A tryptophan on a helix was the most distinctive residue of the site on the target, a Mycobacteriaceae protein annotated as tryptophanase (possibly one domain of it). The binder was an antibody Fv. All structures and outcomes described here were predicted by computation, and none was measured.

Target sequence: MDDRAESDLAWELADLISPALTDRDRSRFYAAIGSGECYTAIDTALQTMAQQGAPITSELITKLTEWLGAYAHSADAPRLHELLRVIKSAGSAPRA

Starting design: VH: QVQLQESGPGLVKPSETLSLTCTVSGFSVNKYFGHWVRQAPGKGLEWLGVIFRREFSIYNTPFTSRLTISVDTSKNQFSLKLSSVTAADTAVYYCARSYTSPFDHWGQGTLVTVSS VL: EIVLTQSPDFQSVTPKEKVTITCRASQSVSSNLHWYQQKPDQSPKLLIKHASTLESGIPSRFSGSGSGTDFTLTINSLEAEDAATYYCQQYSSGLGTFGQGTKLEIK

A model of the two together, with the target as the first chain:
């Protein structure tokens, strides 16, 4: 995934999670994107989504899977894969 | 075509407020960070601050007590007010945008002179 | 605050020579270091983003390298129009910083 695609993904996640964030967490999130820390912003967004069970589209899951594939050799990869697995499970909840 | 254009008075008296507007076209002010940067004559670039929507703004530390940056989405503009100016505030003022970190487009700049 | 220190402050250069400008950050900025060119009486123009990615429309004689704290801008075959002041820039934790600038003049 190139830098533009990673930036676009970070902004898509920002639009999704921003209404649910506190003012403090929202400011930190925008500061990360504006600092060029899109990887950190996406990591933070995944943590937020996994914790809060925010709904997620299959299209966004595909983009996140491709993003994770670009970081397969990262020390963070196992943790990030687990976060995505939790998010997928919450989004497909049987009663919802 | 992405464009940014600074406008405002070129001469400001000491102790008064410097006020500038950046009018943008080719993109929505709501989709990008808006920055103000200045350059005193013969000096380097000095970042003043950033705004994104009405949710996020940060000012460079020396300016936190004097600087206000605001955005008007209906006019596709963002603005700068710098209070209590002195001759040290004489500079060319630029607006710029960023999507993430690099400032990929800049206005042409406007000289503001602080003089009696 | 992250301080960016450029070297040299000034360099007199001959066309067609290779020119190297350095930028050192007081703490790591990863690859989020950008280079701008400013010609006399003009606004800055983005040359290199994210340490090494050439901005669209910028000649291939310009290149950037580095990560962390040490970064380099290279002009492989200087042209007369490259006489300008060059700035490195980072934007961390919502605070932007520019280097002090490196002025290149033609001999």
């Amino acid at each position: 995934m190139d830098d533009r695609a990673e930036s676009d993904l970070a902004w898509e996640l920002a639009d999704l999670i921003s209404p649910a964030l506190t003012d403090r967490d929202r400011s930190r999130f925008y500061a990360a994107i504006g600092s060029g820390e899109c990887y950190t912003a996406i990591d933070t967004a995944l943590q937020t989504m996994a914790q809060q069970g925010a709904p997620i589209t299959s299209e966004l899951i595909t983009k996140l899977t491709e993003w994770l594939g670009a970081y397969a050799h990262s020390a963070d990869a196992p943790r990030l894969h687990e976060l995505l697995r939790v998010i997928k499970s919450a989004g497909s909840a049987p009663r919802a | 075509q992405v464009q940014l254009q600074e406008s405002g008075p070129g001469l400001v008296k000491p102790s008064e407020t410097l006020s500038l507007t950046c009018t943008v076209s080719g993109f929505s002010v709501n989709k990008y960070f808006g920055h103000w940067v200045r350059q005193a004559p013969g000096k380097g670039l000095e970042w003043l601050g950033v705004i994104f929507r009405r949710e996020f703004s940060i000012y460079n530390t020396p300016f936190t007590s004097r600087l206000t940056i605001s955005v008007d989405t209906s006019k596709n503009q963002f603005s700068l007010k710098l209070s209590s100016v002195t001759a040290a505030d004489t500079a060319v003022y630029y607006c710029a945008r960023s999507y993430t970190s690099p400032f990929d487009h800049w206005g042409q700049g406007t000289l503001v002179t602080v003089s009696s | 605050e992250i301080v960016l220190t450029q070297s040299p402050d000034f360099q007199s250069v001959t066309p067609k020579e290779k020119v190297t400008i350095t930028c050192r950050a007081s703490q790591s900025v990863s690859s989020n270091l950008h280079w701008y060119q400013q010609k006399p009486d003009q606004s800055p123009k983005l040359l290199i983003k994210h340490a090494s990615t050439l901005e669209s429309g910028i000649p291939s004689r310009f290149s950037g390298s580095g990560s962390g704290t040490d970064f380099t801008l290279t002009i492989n075959s200087l042209e007369a129009e490259d006489a300008a002041t060059y700035y490195c820039q980072q934007y961390s934790s919502g605070l932007g910083t520019f280097g002090q600038g490196t002025k290149l003049e033609i001999k």

Numbering is sequential along each chain; binder residues carry VH or VL, and unprefixed residues belong to the target. Trp11 shared a helix with Arg4, Ser7, Asp8 and Asp15, while a second helical stretch ran through Arg26, Tyr30 and Ile33 to Ser35, before a loop at Gly36. Each step was compared with the reference, the best design up to that point, initially the starting design.

## Step 1: VH R54H

VH Arg54, in CDR-H2, had no persistent target contact. Its mutation to histidine scored below the reference. The variant could not be placed reliably on the target, and the contacts offered no explanation.

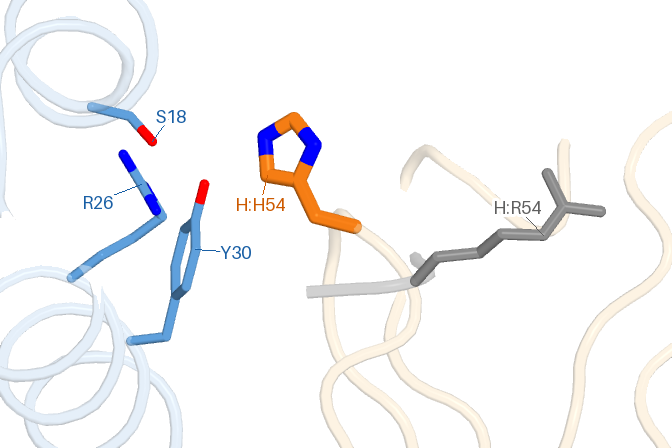
VH R54H overlaid on the earlier pose near Ser18, Arg26 and Tyr30, with the old side chain gray, the new orange and target residues blue. Dashes in these pictures mark polar contacts in a single prediction; only those that persist from model to model count as bonds in the text.

## Step 2: VH S101R

Arginine replaced VH Ser101, a CDR-H3 residue resting against Ser35. The variant underperformed in silico. Its pose was uncertain, but a long, charged side chain may have been hard to fit so close to the target.

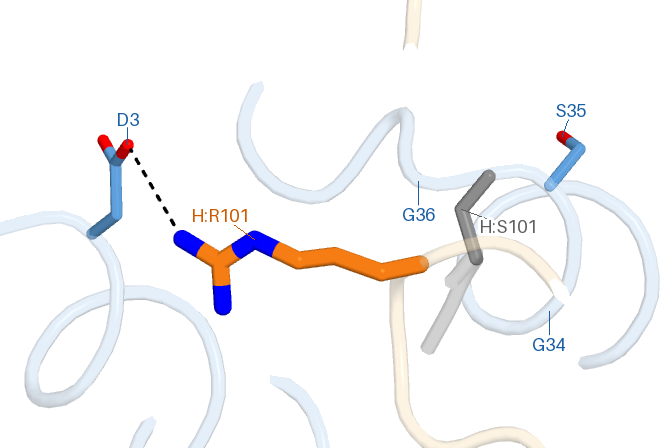
VH S101R beside Gly34, Ser35 and Gly36.

## Step 3: VH E55D

VH Glu55, in CDR-H2, lay against Arg26 and hydrogen-bonded to Tyr30. Shortening it to aspartate put the design far behind in the prediction. No dependable pose emerged; a carboxylate held nearer the backbone may have disturbed the loop.

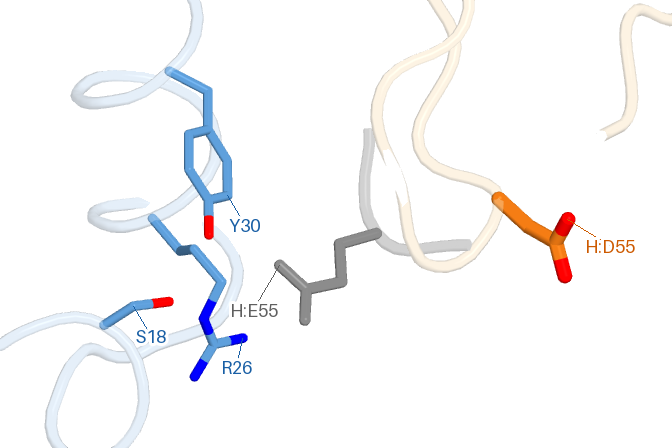
VH E55D overlaid on the earlier pose near Arg26 and Tyr30.

## Step 4: VH T100V

VH Thr100, in CDR-H3, touched Ile33 and Cys38. Valine, with a methyl in place of the hydroxyl, scored about level with the reference and was not kept. It additionally reached Ser7 and Gly36, and VH Ser101 gained a backbone hydrogen bond with Gly34, but VH Glu55 lost its bond to Tyr30. The similar shapes of the two side chains probably limited the effect in this setting.

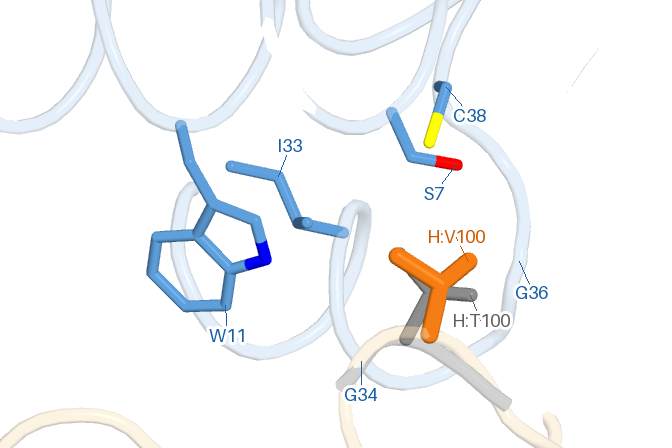
VH T100V among Ser7, Trp11, Ile33 and Cys38.

## Step 5: VH Y99V and S101R

VH Tyr99, in CDR-H3, lay against Arg4, Ser7 and Trp11, with a hydrogen bond to Asp8 and a backbone hydrogen bond to Trp11. Its mutation to valine was paired with VH S101R, next to Ser35. The pair scored far below the reference and gave no reliable pose. Valine probably could not span the tyrosine's contacts, although the arginine had already been unfavorable alone.

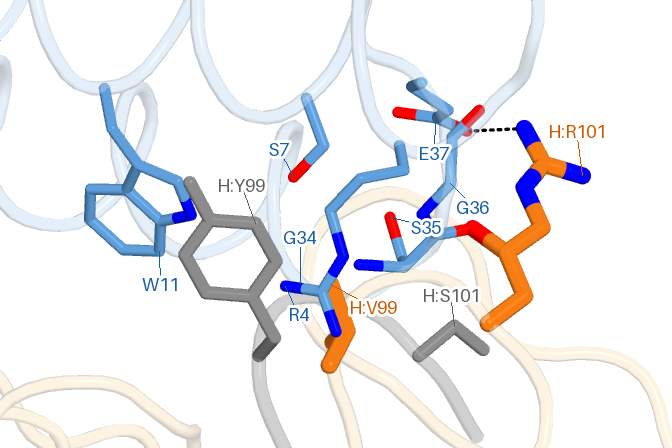
VH Y99V and S101R with Arg4, Ser7, Trp11 and Ser35.

## Step 6: VH R54H, VL S93N and VL G96P

VH R54H returned alongside two CDR-L3 mutations. VL Ser93 had a backbone hydrogen bond to Ser35, whereas VH Arg54 and VL Gly96 made no lasting contact. The combination outperformed the starting design in silico and became the reference.

VL Asn93 only grazed Ser35, the other new residues had no steady partners, and VH Phe33 gained contact with Ile33. Proline may have stiffened CDR-L3 in a useful shape. Since VH R54H alone had been unfavorable, the VL mutations probably mattered, but neither was isolated.

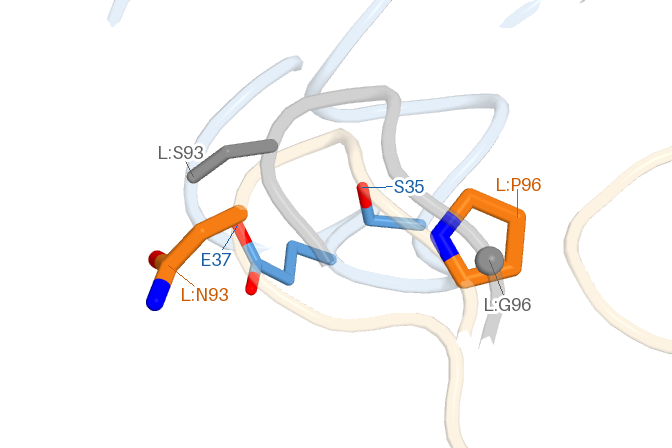
VL S93N and G96P near Ser35 and Glu37.

## Step 7: VH Y99F

This mutation removed the hydroxyl from VH Tyr99, the partner of Asp8. The prediction was essentially unchanged, and the reference stood. Phenylalanine kept Arg4 and Ser7 but lost Asp8 and Trp11. Among other shifts, VH Arg53 reached Trp11 and VH His54 bonded to Asp15, which may have compensated.

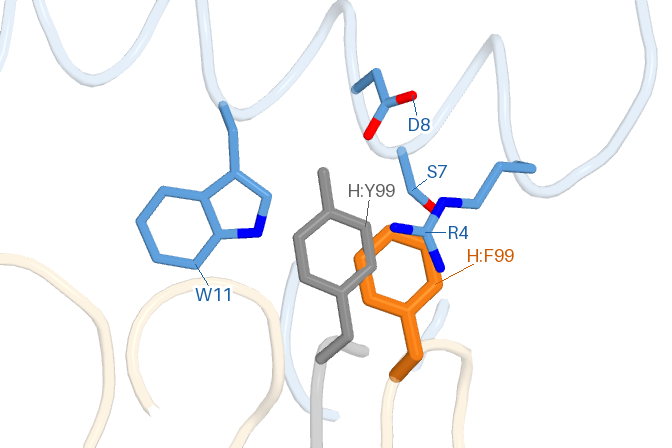
VH Y99F with Arg4, Ser7, Asp8 and Trp11.

## Step 8: VH Y99D and VL Y91F

Aspartate replaced VH Tyr99 along the Trp11 helix, and phenylalanine replaced VL Tyr91, which covered Gly34 and Ser35 from CDR-L3. The design came out far behind in the prediction. VL Phe91 kept those contacts, while VH Asp99 made only a salt bridge with Arg4. Losing the ring and placing a negative charge near Asp8 was the likelier cause, though the mutations were not separated.

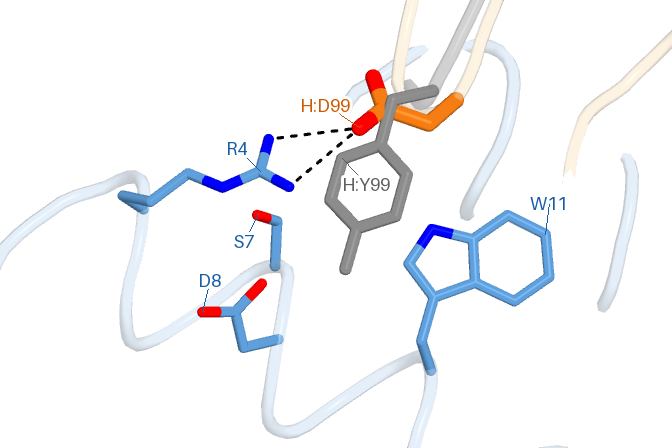
VH Y99D with Arg4, Ser7, Asp8 and Trp11.

## Step 9: VH E55R

Arginine reversed the charge of VH Glu55, which contacted Arg26 and Tyr30. The variant roughly tied with the reference and was set aside. VH Arg55 found no regular partner, and other contacts shifted, with VH His54 bonding to Asp15 and VH Phe56 leaving Ala31. The glutamate's contacts thus appeared dispensable.

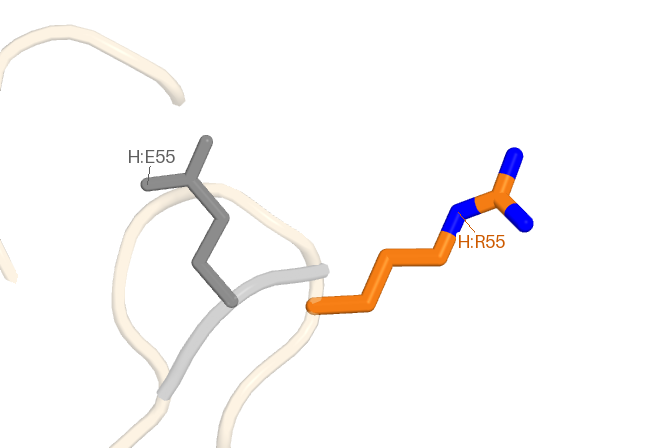
VH E55R, with the old binder overlaid on the new pose and no target residue near enough to draw.

## Step 10: VH Y99K, VH T100P and VL Y91M

These mutations replaced VH Tyr99 on the Trp11 helix, VL Tyr91 over Gly34 and Ser35, and VH Thr100, by then only lightly touching both helical stretches. The variant underperformed heavily in silico, with no trustworthy pose. Removing two rings and constraining CDR-H3 with proline could each have contributed.

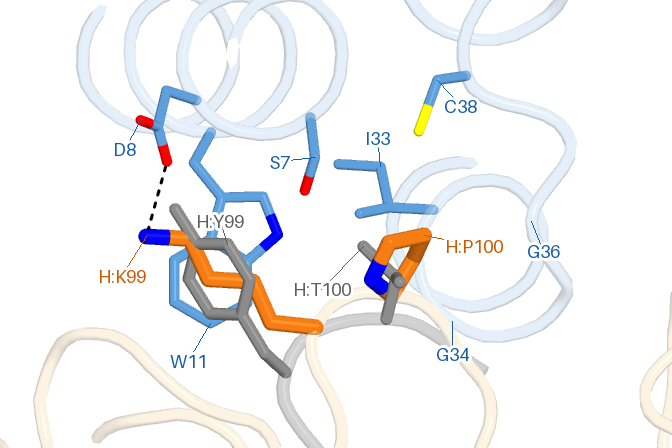
VH Y99K and T100P near Ser7, Asp8, Trp11 and Ile33.

## Step 11: VH F52L and R53Y

In CDR-H2, VH Phe52 bridged Trp11 and Tyr30, and VH Arg53 brushed Asp15. With leucine and tyrosine in their places, the design scored far below the reference. Its placement was unresolved. The loss of aromatic packing, of a positive charge facing Asp15, or of both was a plausible cause.

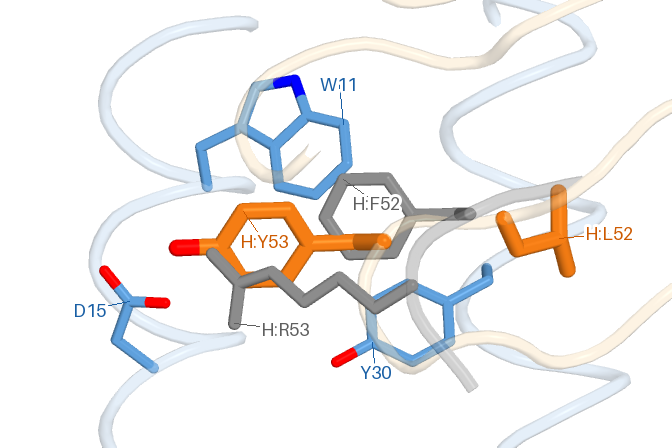
VH F52L and R53Y overlaid on the earlier pose beside Trp11, Asp15 and Tyr30.

## Step 12: VH F56T

VH Phe56, in CDR-H2, lay across Ser27, Tyr30 and Ala31. Threonine there was predicted to destabilize the complex. It touched only Arg26 and Ser27, and VH Phe52 lost Trp11, suggesting that the larger ring had helped seat the loop.

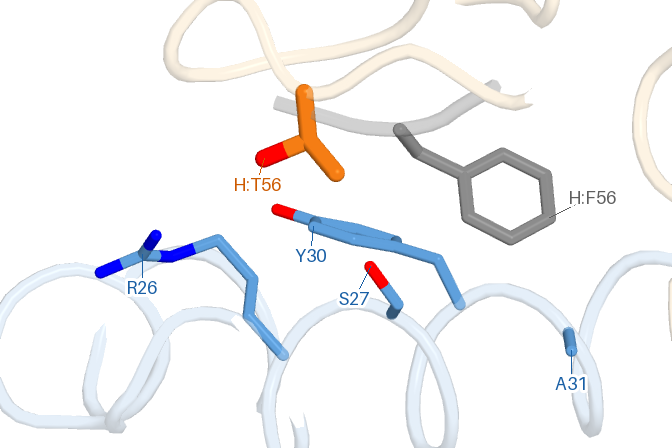
VH F56T with Arg26, Ser27, Tyr30 and Ala31.

## Step 13: VH F33W, E55W and T100L

VH Phe33, in CDR-H1, contacted Trp11, Tyr30, Ile33 and Gly34. It was enlarged together with VH Glu55, beside Arg26 and Tyr30, and the loosely engaged VH Thr100. The design fell far behind in the prediction and could not be positioned with confidence. The added bulk may have crowded the interface.

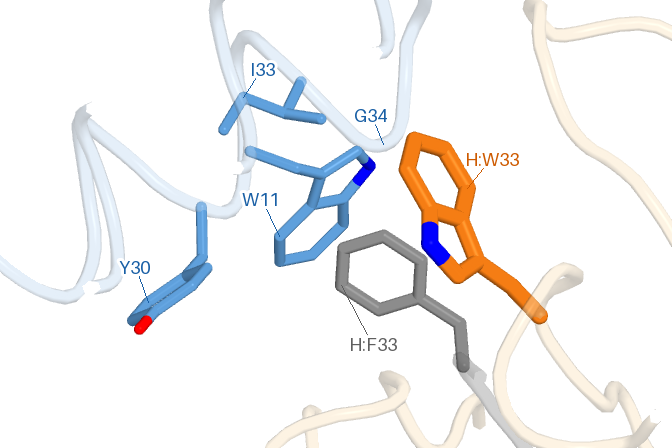
VH F33W among Trp11, Tyr30, Ile33 and Gly34.

## Step 14: VH F33T and E55G

VH Phe33 and VH Glu55, both in contact with Tyr30, were made smaller. The pair came out ahead in the prediction and was adopted as the reference.

VH Thr33 just reached Trp11, and VH Gly55 had no consistent contact. Elsewhere, VH Arg53 settled against Trp11, VH Tyr32 bonded to Arg4 and VH Thr100 to Ser7, while some contacts with Ala31 and Ser35 disappeared. Extra room and flexibility may have let neighboring residues fit better, though neither mutation could be credited alone.

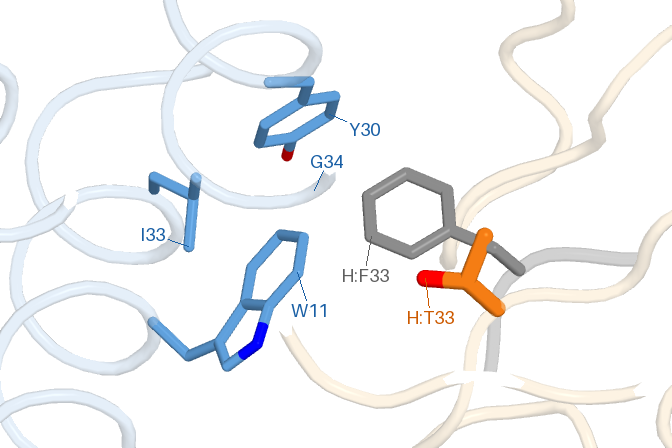
VH F33T among Trp11, Tyr30, Ile33 and Gly34.

## Step 15: VH T100V

VH Thr100 now touched Ser7, Trp11 and Cys38, with hydrogen bonds to Ser7 and, backbone to backbone, Gly36. Valine scored above the reference and was carried forward.

It nestled against Ser7, Trp11, Ile33 and Gly36. VL Tyr91 and VL Gly94 regained backbone hydrogen bonds to Ser35, while VH Tyr32 lost its bond to Arg4. The same mutation had been neutral in step 4, so the intervening changes had probably made this largely nonpolar niche a better fit for valine.

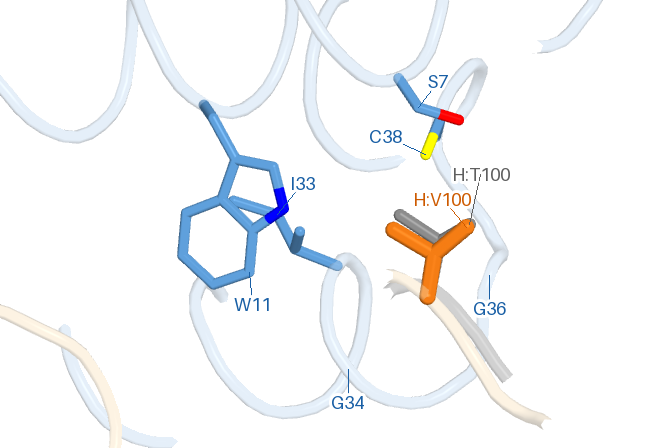
VH T100V among Ser7, Trp11, Ile33 and Gly36.

## Step 16: VH R53Y, VH V100T and VL Y91F

VH Arg53 lay on Trp11 and formed a salt bridge with Asp15. It was mutated along with VH Val100, beside Ile33, and VL Tyr91, over Gly34 and Ser35. The combination greatly underperformed the reference in silico.

VH Tyr53 merely skimmed Tyr30, and VH Lys31 took over the salt bridge. VH Thr100 bonded to Ser7 again, and VL Phe91 kept its packing but lacked the bond to Ser35. Losing the arginine probably added to the cost of reversing step 15.

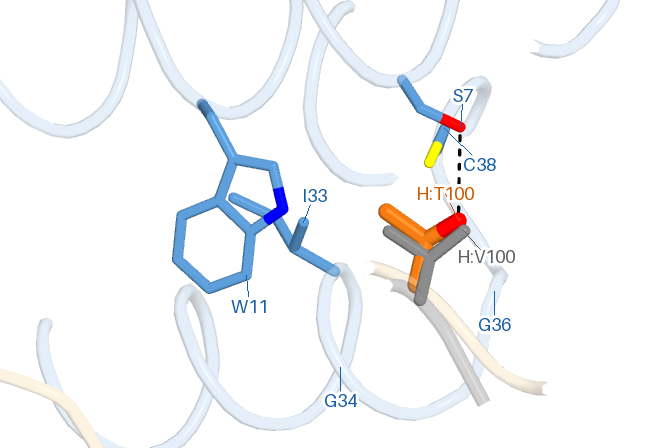
VH V100T among Ser7, Trp11, Ile33 and Cys38.

## The resulting design

The best design was that of step 15, carrying VH F33T, R54H, E55G and T100V with VL S93N and G96P. It scored far above the start, and its interface was predicted with confidence.

Final design: VH: QVQLQESGPGLVKPSETLSLTCTVSGFSVNKYTGHWVRQAPGKGLEWLGVIFRHGFSIYNTPFTSRLTISVDTSKNQFSLKLSSVTAADTAVYYCARSYVSPFDHWGQGTLVTVSS VL: EIVLTQSPDFQSVTPKEKVTITCRASQSVSSNLHWYQQKPDQSPKLLIKHASTLESGIPSRFSGSGSGTDFTLTINSLEAEDAATYYCQQYSNGLPTFGQGTKLEIK

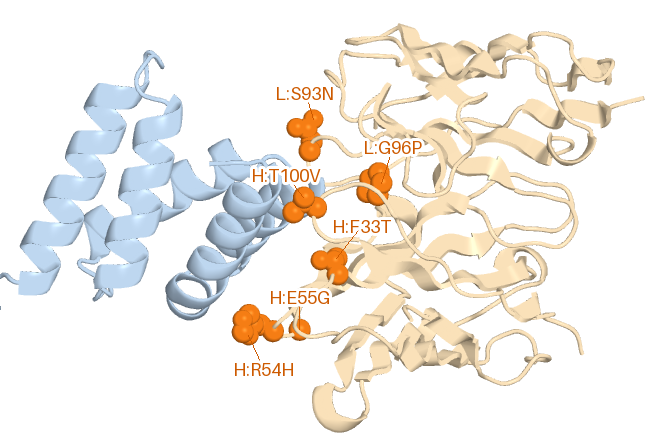
The final complex, with the target pale blue, the binder pale orange and side chains that differ from the start as orange spheres.

The predictions favored a binder that surrounded Trp11 and Tyr30 with rings and compact nonpolar groups: aromatics at VH 52, 56 and 99, where phenylalanine matched tyrosine, and valine at VH 100 once its surroundings had changed. Asp15 was met by a salt bridge from VH Arg53 and a hydrogen bond from VH His54. Gly34 and Ser35 were covered by VL Tyr91 and held by backbone hydrogen bonds involving VH Ser101, VL Asn32 and VL Gly94.

Small residues at VH 33 and 55 were favored as a pair, even at the expense of their own contacts. The predictions disfavored aspartate at VH 55, threonine at VH 56 and arginine at VH 101. Every combination that removed the ring at VH 99, replaced VH Arg53, or enlarged VH 33, 55 and 100 together fell far behind, although those effects were never isolated.